# Shaping an antibody interface against a SUEL-type lectin domain

The target was a SUEL-type lectin domain-containing protein from Brassicaceae, possibly just one domain of it: MTRISCDKPKYVITKITFAEYGNPTGTCGDFRHGNCSAPATLRLVKKNCLGKPKCVLLVTDEMFGPSHCKGAPMLAVQATCTIA

The starting binder was an antibody Fv with a heavy and a light chain: VH: EVQLVQSGAEVKKPGESLRISCKGSGYIFTLGIISWVRQMPGKGLEWMGRIIPANSETNYSPSFQGHVTLSADKSISTAYLQWSSLKASDTAIYYCARSLLTLPGTLQSWGQGTLVTVSS VL: DIQMTQSPSSLSASVGDRVTITCRASQSIDDDLNWYQQKPGKAPKLLIYAADILKSGVPSRFSGRLSGTDFTLTISSLQPEDFATYYCQQADSTPYTFGQGTKVEIK

Computed backbone of the complex, before any changes:
Amino acid sequence: MTRISCDKPKYVITKITFAEYGNPTGTCGDFRHGNCSAPATLRLVKKNCLGKPKCVLLVTDEMFGPSHCKGAPMLAVQATCTIA
Amino acid sequence: EVQLVQSGAEVKKPGESLRISCKGSGYIFTLGIISWVRQMPGKGLEWMGRIIPANSETNYSPSFQGHVTLSADKSISTAYLQWSSLKASDTAIYYCARSLLTLPGTLQSWGQGTLVTVSS
Amino acid sequence: DIQMTQSPSSLSASVGDRVTITCRASQSIDDDLNWYQQKPGKAPKLLIYAADILKSGVPSRFSGRLSGTDFTLTISSLQPEDFATYYCQQADSTPYTFGQGTKVEIK
């Protein structure tokens, strides 16, 4: 389970700048896509998170679809918050 | 492994009450949604309604509003479908199905179905 | 309520054929469209959600497409185990209505 939240009152998530359910690398602000991923991840993160002050995402194949990774897939998400 | 196990087949008469059950395992029950789906003999699938066990919130299809009641008992991970007065037209197979809170209309896992036969 | 119109109601095809089933929503549902397979005497099972995402474990011969309010399920090379009834279902808003189903018979 991964939580995304805006730190300031009245702010909501207005943009998803990176999303991968697969084998992403890097850290916040500098994520890079790996060589396996669930192709619908960005679309699904947007559906669950845009317009909300926070959202919770289930880090599973059941949520995002198969990642086609050999190892256990991970989720990396980067978002922008602005005042509602 | 997610499983939904439903109570056994029922033979009833019109006007009788009935409660059938759906027990979930292999997932956190309060992080899911339970929908009920009717299939009349030889017919397609009909969405009846859903319950969110975490807060007991229900939503019913207009076709079933006032005819059935959905409930859940979080302590035993079980959802219920109940009629106070059965009709012959209630003869059908009834499925429970689980959705994620993040995909609320998507029926990921299904119970085996409960045959309810209502005849005079 | 959102009506889901499936076509055809039934079809007969040979092993190896490409099969396409269509579903039309009576209003916009974005990509909130699911496909289910039901074999006789069994519960339905989810094949595709969000119009084109295959559930884990579903064979790659199954695919989904959308254009506006028109949605298609395609089986690229029909197998004997694909004999079943297929249902579309909108997941945009309650009540989460199903199409009437398409029975696929294998010759």

All structures and binding effects described here were inferred by computation, not observed in experiments. Numbering runs sequentially along each chain, without an antibody numbering scheme. Binder residues are marked heavy or light, and unmarked residues belong to the target.

The site combined hydrophobic residues, including A40, L44, L58 and M63, with charged ones on helices: basic R43 and K47, and acidic D61 and E62. At the start, CDR-H3 lay against L58, E62 and M63, while aspartates in CDR-L1 and CDR-L2 paired with R43 and K47. This design was the first running best.

## Step 1. Light D31E

Relative to the running best, light D31E seemed to leave predicted complex formation unaffected. In CDR-L1, the aspartate had rested against R43 and formed salt bridges with R43 and K47. The longer glutamate kept only the packing, while light Y49 gained a hydrogen bond to the D61 backbone. These changes may have balanced out, and the mutation was not kept.

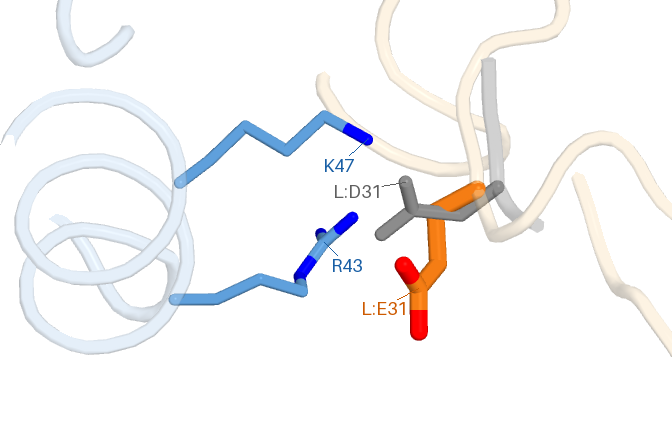
Light D31E is shown near R43 and K47, with the old side chain gray, the new one orange and target residues blue. Throughout, dashed lines are the polar contacts of just the one model drawn; the text goes by what most predictions agree on, which may be fewer bonds.

## Step 2. Light D31E and light Y49F

Together, light D31E and light Y49F made the predicted interaction stronger, giving a new running best. The framework tyrosine had hydrogen bonded to the backbone of E62, M63 and G65, whereas phenylalanine settled against M63. Light E31 again kept only its R43 packing, light S56 gained a hydrogen bond to D61, and heavy T102 lost contact with N48.

Since light D31E alone had been neutral, the gain probably came from light Y49F. A nonpolar ring beside methionine may have been worth more than a hydroxyl that had to shed water to bond.

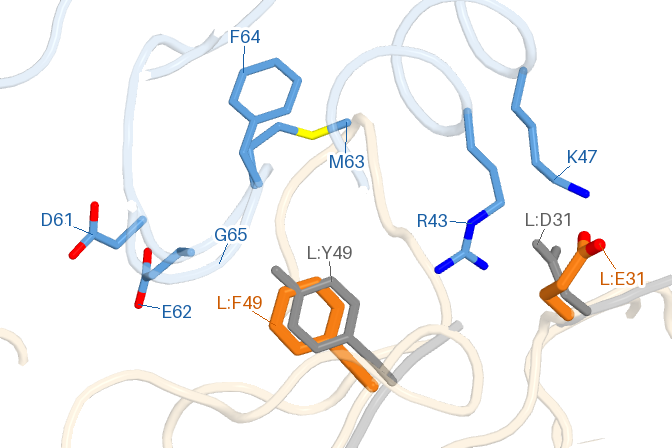
Light Y49F and light D31E are shown with R43, K47 and the stretch from D61 to G65.

## Step 3. Heavy T102Q and light I53D

In predicted binding, heavy T102Q with light I53D was a large step backward, and both were dropped. The CDR-H3 threonine had lain against M63, and the CDR-L2 isoleucine against A40 and L44. The mutant could not be placed reliably on the target, so its contacts were unknown. Putting a charge against a hydrophobic patch was a plausible cost, but the longer glutamine could also have contributed.

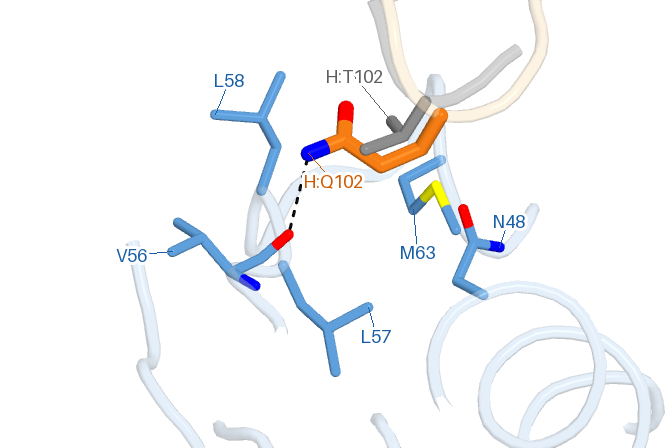
Heavy T102Q is shown with N48, V56, L57, L58 and M63.

## Step 4. Heavy L100Y and light F49Y

Heavy L100Y with light F49Y was predicted to strongly disfavor complex formation, so the running best stood. The CDR-H3 leucine had nestled among L58, E62 and M63, and light F49 had also met M63. No trustworthy bound arrangement emerged for the mutant. Tyrosine may have been too large for the leucine's place, although the pair also undid the likely gain of step 2.

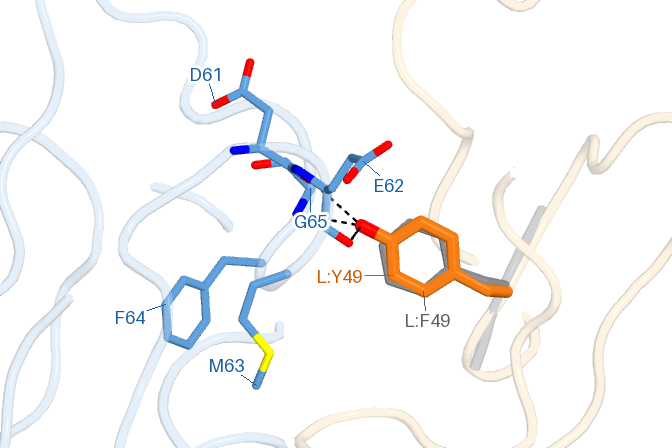
Light F49Y is shown beside target residues D61 through G65.

## Step 5. Light F49Y and light I53L

Light F49Y with light I53L made the modelled interaction much weaker and was discarded. Leucine covered A40 and L44 as isoleucine had. Tyrosine exchanged the M63 packing for a hydrogen bond to the G65 backbone, and light S56 lost its bond to D61. This fitted a preference for phenylalanine, though the different branching of leucine may have shared the blame.

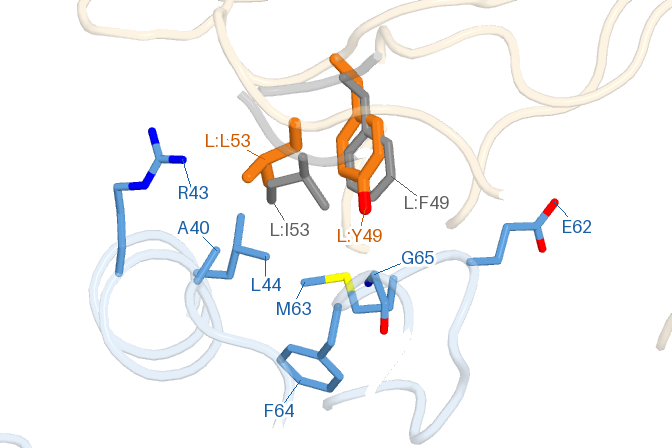
Light F49Y and light I53L are shown with A40, R43, L44 and E62 through G65.

## Step 6. Light D30W

In terms of computed binding, light D30W was a step backward and was not kept. The CDR-L1 aspartate had formed a salt bridge with K47, while tryptophan found no lasting partner. The lost charge pair was not necessarily the cause, since a bulky ring with nothing to cover may have carried its own cost.

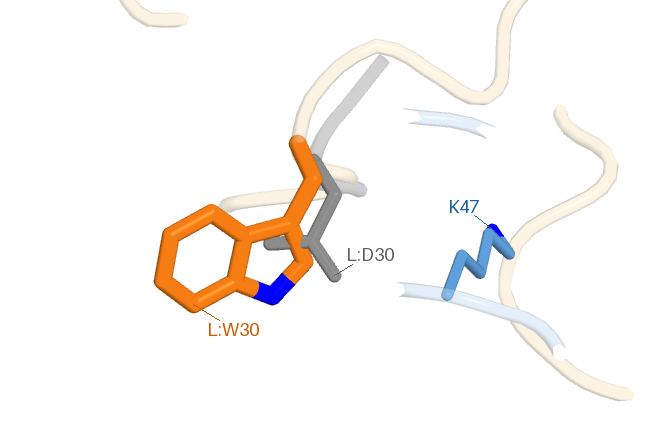
Light D30W is shown with K47.

## Step 7. Light A50F and light I53V

Light A50F with light I53V seemed to favor complex formation in the prediction, and both entered the running best. In CDR-L2, alanine had offered a backbone hydrogen bond to R43, whereas phenylalanine spread across R43, L44 and K47. Valine gave up isoleucine's packing against A40 and L44, only grazing A40, R43, F64 and G65. Light S56 lost its bond to D61.

Arginine and lysine have long hydrocarbon stems, which together with a leucine can seat an aromatic ring. That offered a plausible explanation, but neither mutation was tested alone.

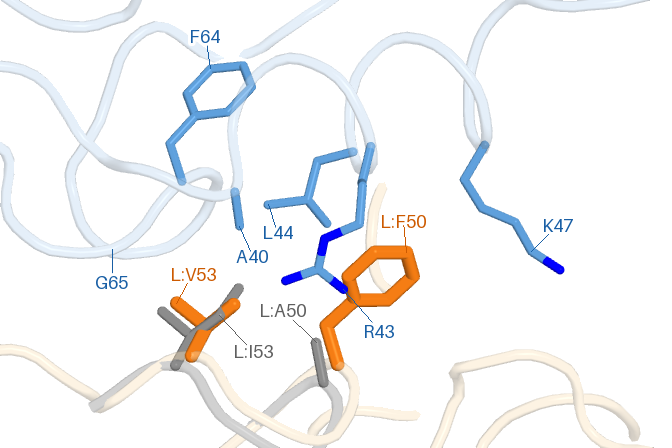
Light I53V and light A50F are shown with A40, R43, L44, K47, F64 and G65.

## Step 8. Heavy L100R and light K55M

Heavy L100R with light K55M weakened the predicted interaction, and neither was retained. Arginine stayed against E62 and bonded to the F64 backbone, but abandoned leucine's contacts with L58 and M63. In CDR-L2, methionine lost the lysine's faint contact with E62.

The binder also shifted on the target. Heavy I28 reached E62, and heavy L31 reached E62 and M63. Meanwhile, E62 lost its salt bridge with heavy R98 and its backbone bond with heavy Q108, and heavy L103 left M63. The new contacts apparently could not replace the original CDR-H3 fit.

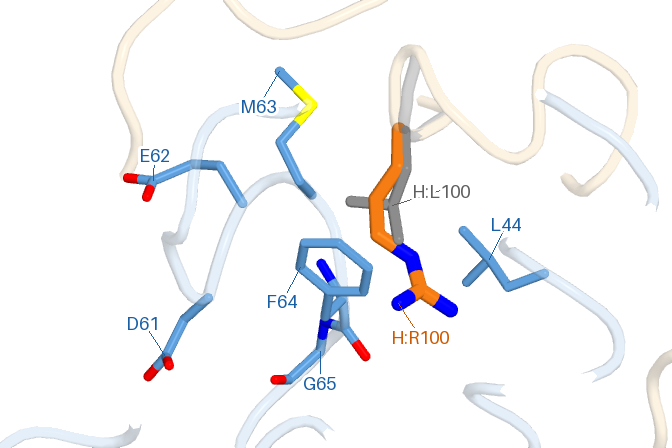
Heavy L100R is shown with L44 and D61 through G65, with the old binder laid onto the new pose.

## Step 9. Heavy G32A

For predicted binding, heavy G32A was neither a gain nor a loss. Neither residue at this CDR-H1 position touched the target consistently, so the added methyl group probably had nothing to act on. Glycine stayed.

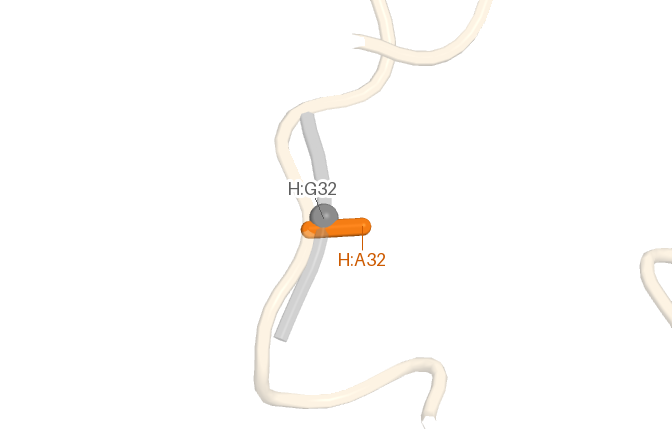
Heavy G32A is shown with no target residue close enough to be drawn.

## Step 10. Light F50M and light L54E

Light F50M with light L54E was computed to disfavor complex formation and was set aside. Methionine still lay against L44 and K47, but met R43 through a backbone hydrogen bond instead of packing. Light position 54, also in CDR-L2, only brushed G65 and P66 before and after. Light D30 lost its salt bridge with K47. A flexible chain may have covered this surface less well than a flat ring, though the added charge could also have mattered.

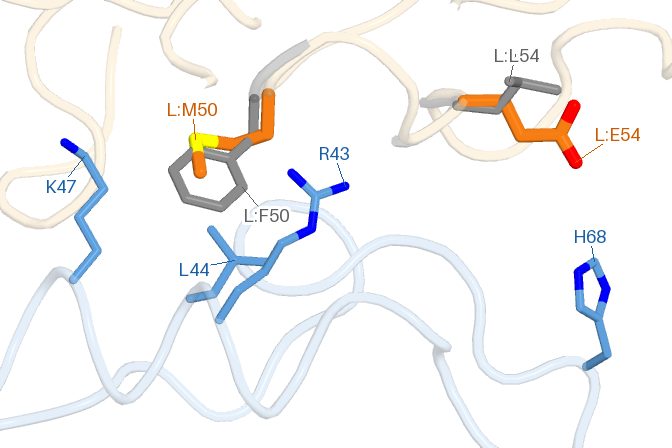
Light F50M and light L54E are shown with R43, L44, K47 and H68.

## Step 11. Heavy L101F

Heavy L101F made the predicted interaction stronger and joined the running best. The CDR-H3 leucine had made no persistent contact. Phenylalanine reached V56, on a strand, and L58, in a loop, while neighbouring heavy T102 also gained contact with L58. This single mutation earned the credit, probably because the larger ring buried additional hydrophobic surface.

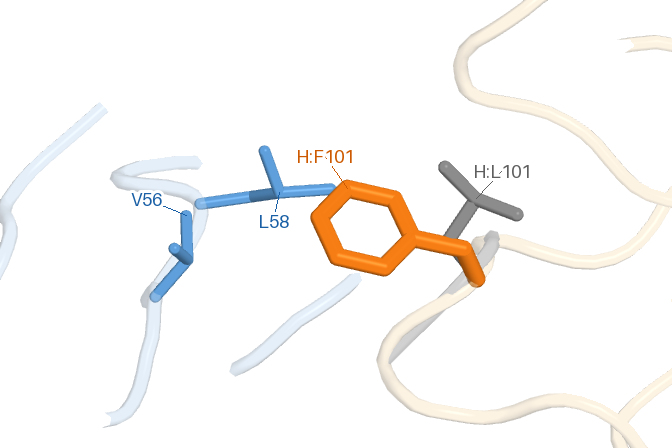
Heavy L101F is shown with V56 and L58.

## Step 12. Heavy S109E

In modelled binding, heavy S109E fell behind the running best and was rejected. The CDR-H3 serine had only skimmed E62. Glutamate put a negative charge close to that acidic side chain, and heavy Q108 lost its packing there. Repulsion was the likely cause, showing how even a marginal position can matter once it is charged.

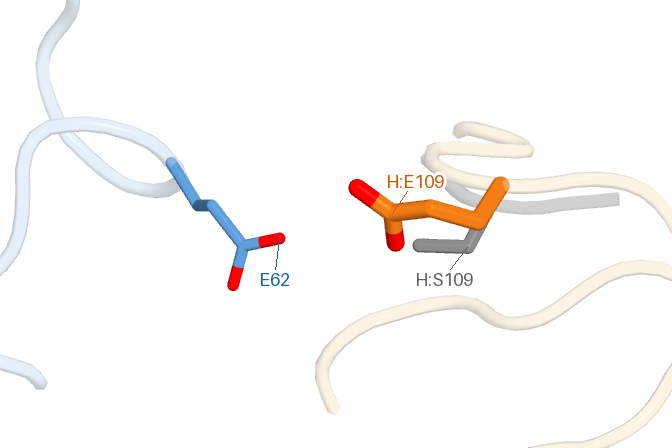
Heavy S109E is shown with E62.

## Step 13. Light E31G

Light E31G was predicted to disfavor complex formation, so glutamate stayed. In the running best it had by now formed a salt bridge with R43, whereas glycine made no stable contact. Light D32 gained packing against K47, light F50 a backbone bond to R43, and light S56 a bond to D61. These apparently did not offset losing a side chain against R43, or perhaps the extra flexibility of glycine.

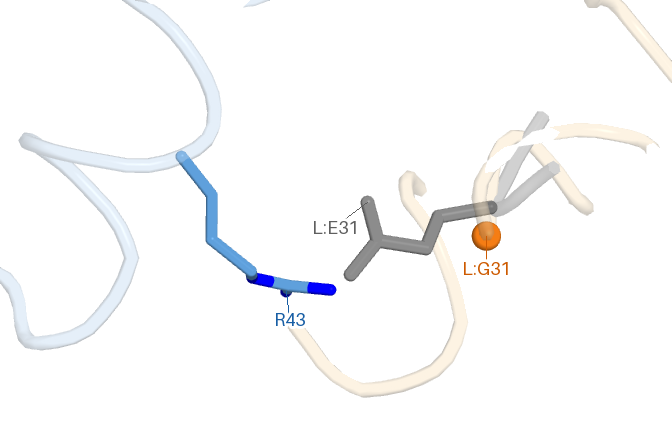
Light E31G is shown with R43.

## Step 14. Light F49L and light V53P

Light F49L with light V53P made the computed interaction much weaker, and both were dropped. Where phenylalanine had pressed against M63, leucine hardly reached E62 and M63. Proline replaced valine's glancing contacts with packing against A40, and light D30 lost its K47 salt bridge. The missing ring, a proline constraint on the CDR-L2 backbone, or both could have been responsible.

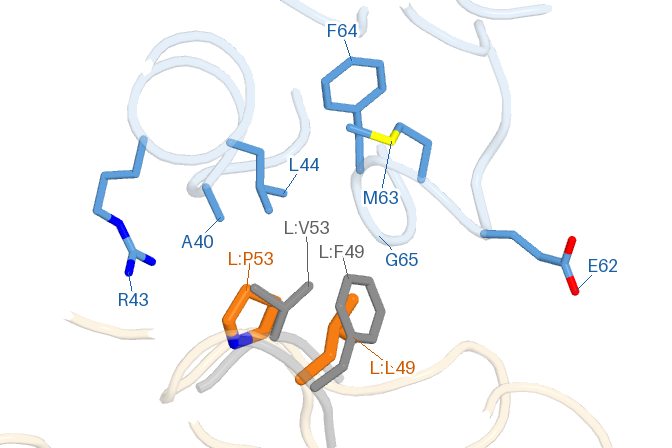
Light F49L and light V53P are shown with A40, R43, L44 and E62 through G65.

## Step 15. Light D30N and light S56G

In expected binding, light D30N with light S56G was level with the running best, which stayed unchanged. Asparagine lost the salt bridge with K47. In CDR-L2, serine had lightly touched D61 and P66, and glycine brushed only P66. Unless the mutations offset each other, that bridge was dispensable, perhaps because light D32 still paired with K47. The loss in step 6 therefore seemed to owe more to tryptophan itself.

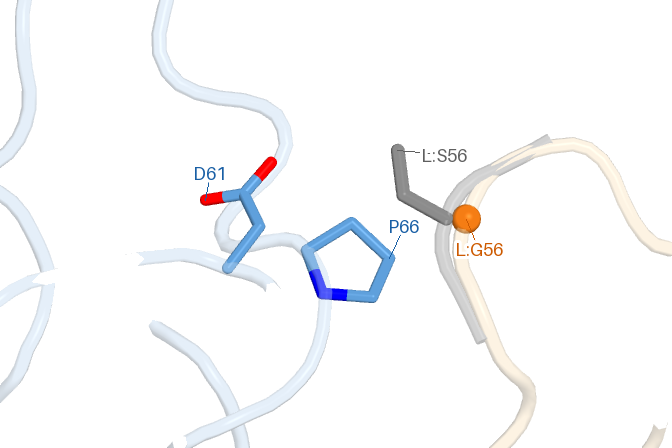
Light S56G is shown with D61 and P66.

## Step 16. Heavy L31I

Heavy L31I seemed to leave modelled complex formation unaffected and was not adopted. The CDR-H1 leucine had rested on M1, while isoleucine rested on L58. One hydrophobic contact apparently substituted for another of similar value.

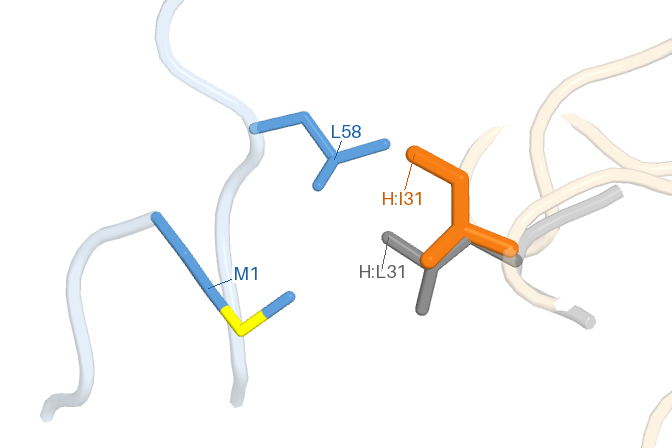
Heavy L31I is shown with M1 and L58.

## Step 17. Heavy L100H and light D52G

Heavy L100H with light D52G made the predicted interaction much weaker and was discarded. Histidine kept the L58 contact and hydrogen bonded to E62, but lost leucine's packing against E62 and M63. Glycine removed a CDR-L2 salt bridge with R43. Heavy F101 and heavy T102 also left L58, and light D30 left K47, although light E31 gained packing against R43 and light S56 bonded to D61. Disturbing hydrophobic and charged contacts together may have explained the size of the loss.

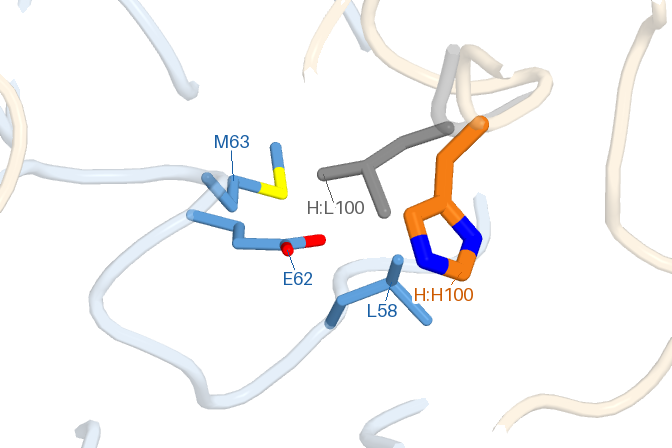
Heavy L100H is shown with L58, E62 and M63.

## What this target wants from a binder

The best design overall emerged at step 11 and was predicted to bind far better than the start, with a confidently modelled interface. It carried heavy L101F and the light mutations D31E, Y49F, A50F and I53V.

Its sequence was: VH: EVQLVQSGAEVKKPGESLRISCKGSGYIFTLGIISWVRQMPGKGLEWMGRIIPANSETNYSPSFQGHVTLSADKSISTAYLQWSSLKASDTAIYYCARSLFTLPGTLQSWGQGTLVTVSS VL: DIQMTQSPSSLSASVGDRVTITCRASQSIDEDLNWYQQKPGKAPKLLIFFADVLKSGVPSRFSGRLSGTDFTLTISSLQPEDFATYYCQQADSTPYTFGQGTKVEIK

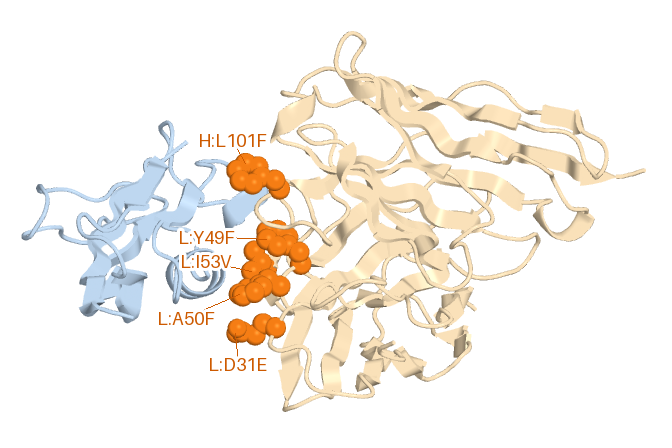
The whole final complex is shown with the target pale blue, the binder pale orange and the side chains that differ from the start as orange spheres.

The predictions favored hydrophobic cover for V56, L58 and M63: leucine at heavy 100 and phenylalanine at heavy 101 and light 49, supported by heavy T102 and heavy L103. Another phenylalanine, at light 50, covered R43, L44 and K47, though its benefit was seen only together with valine at light 53.

Around this packing, the favored design matched the target's charges. Light E31 and light D52 paired with R43, light D32 and the seemingly dispensable light D30 paired with K47, and heavy R98 paired with E62, whose backbone was held by heavy Q108.

The predictions argued against glutamate at heavy 109 beside E62, tryptophan at light 30 and glycine at light 31. With less certainty, because the mutations came in pairs, they also disfavored replacing heavy L100 with larger or more polar residues, giving up light F49, light F50 or light D52, and placing aspartate or proline at light 53.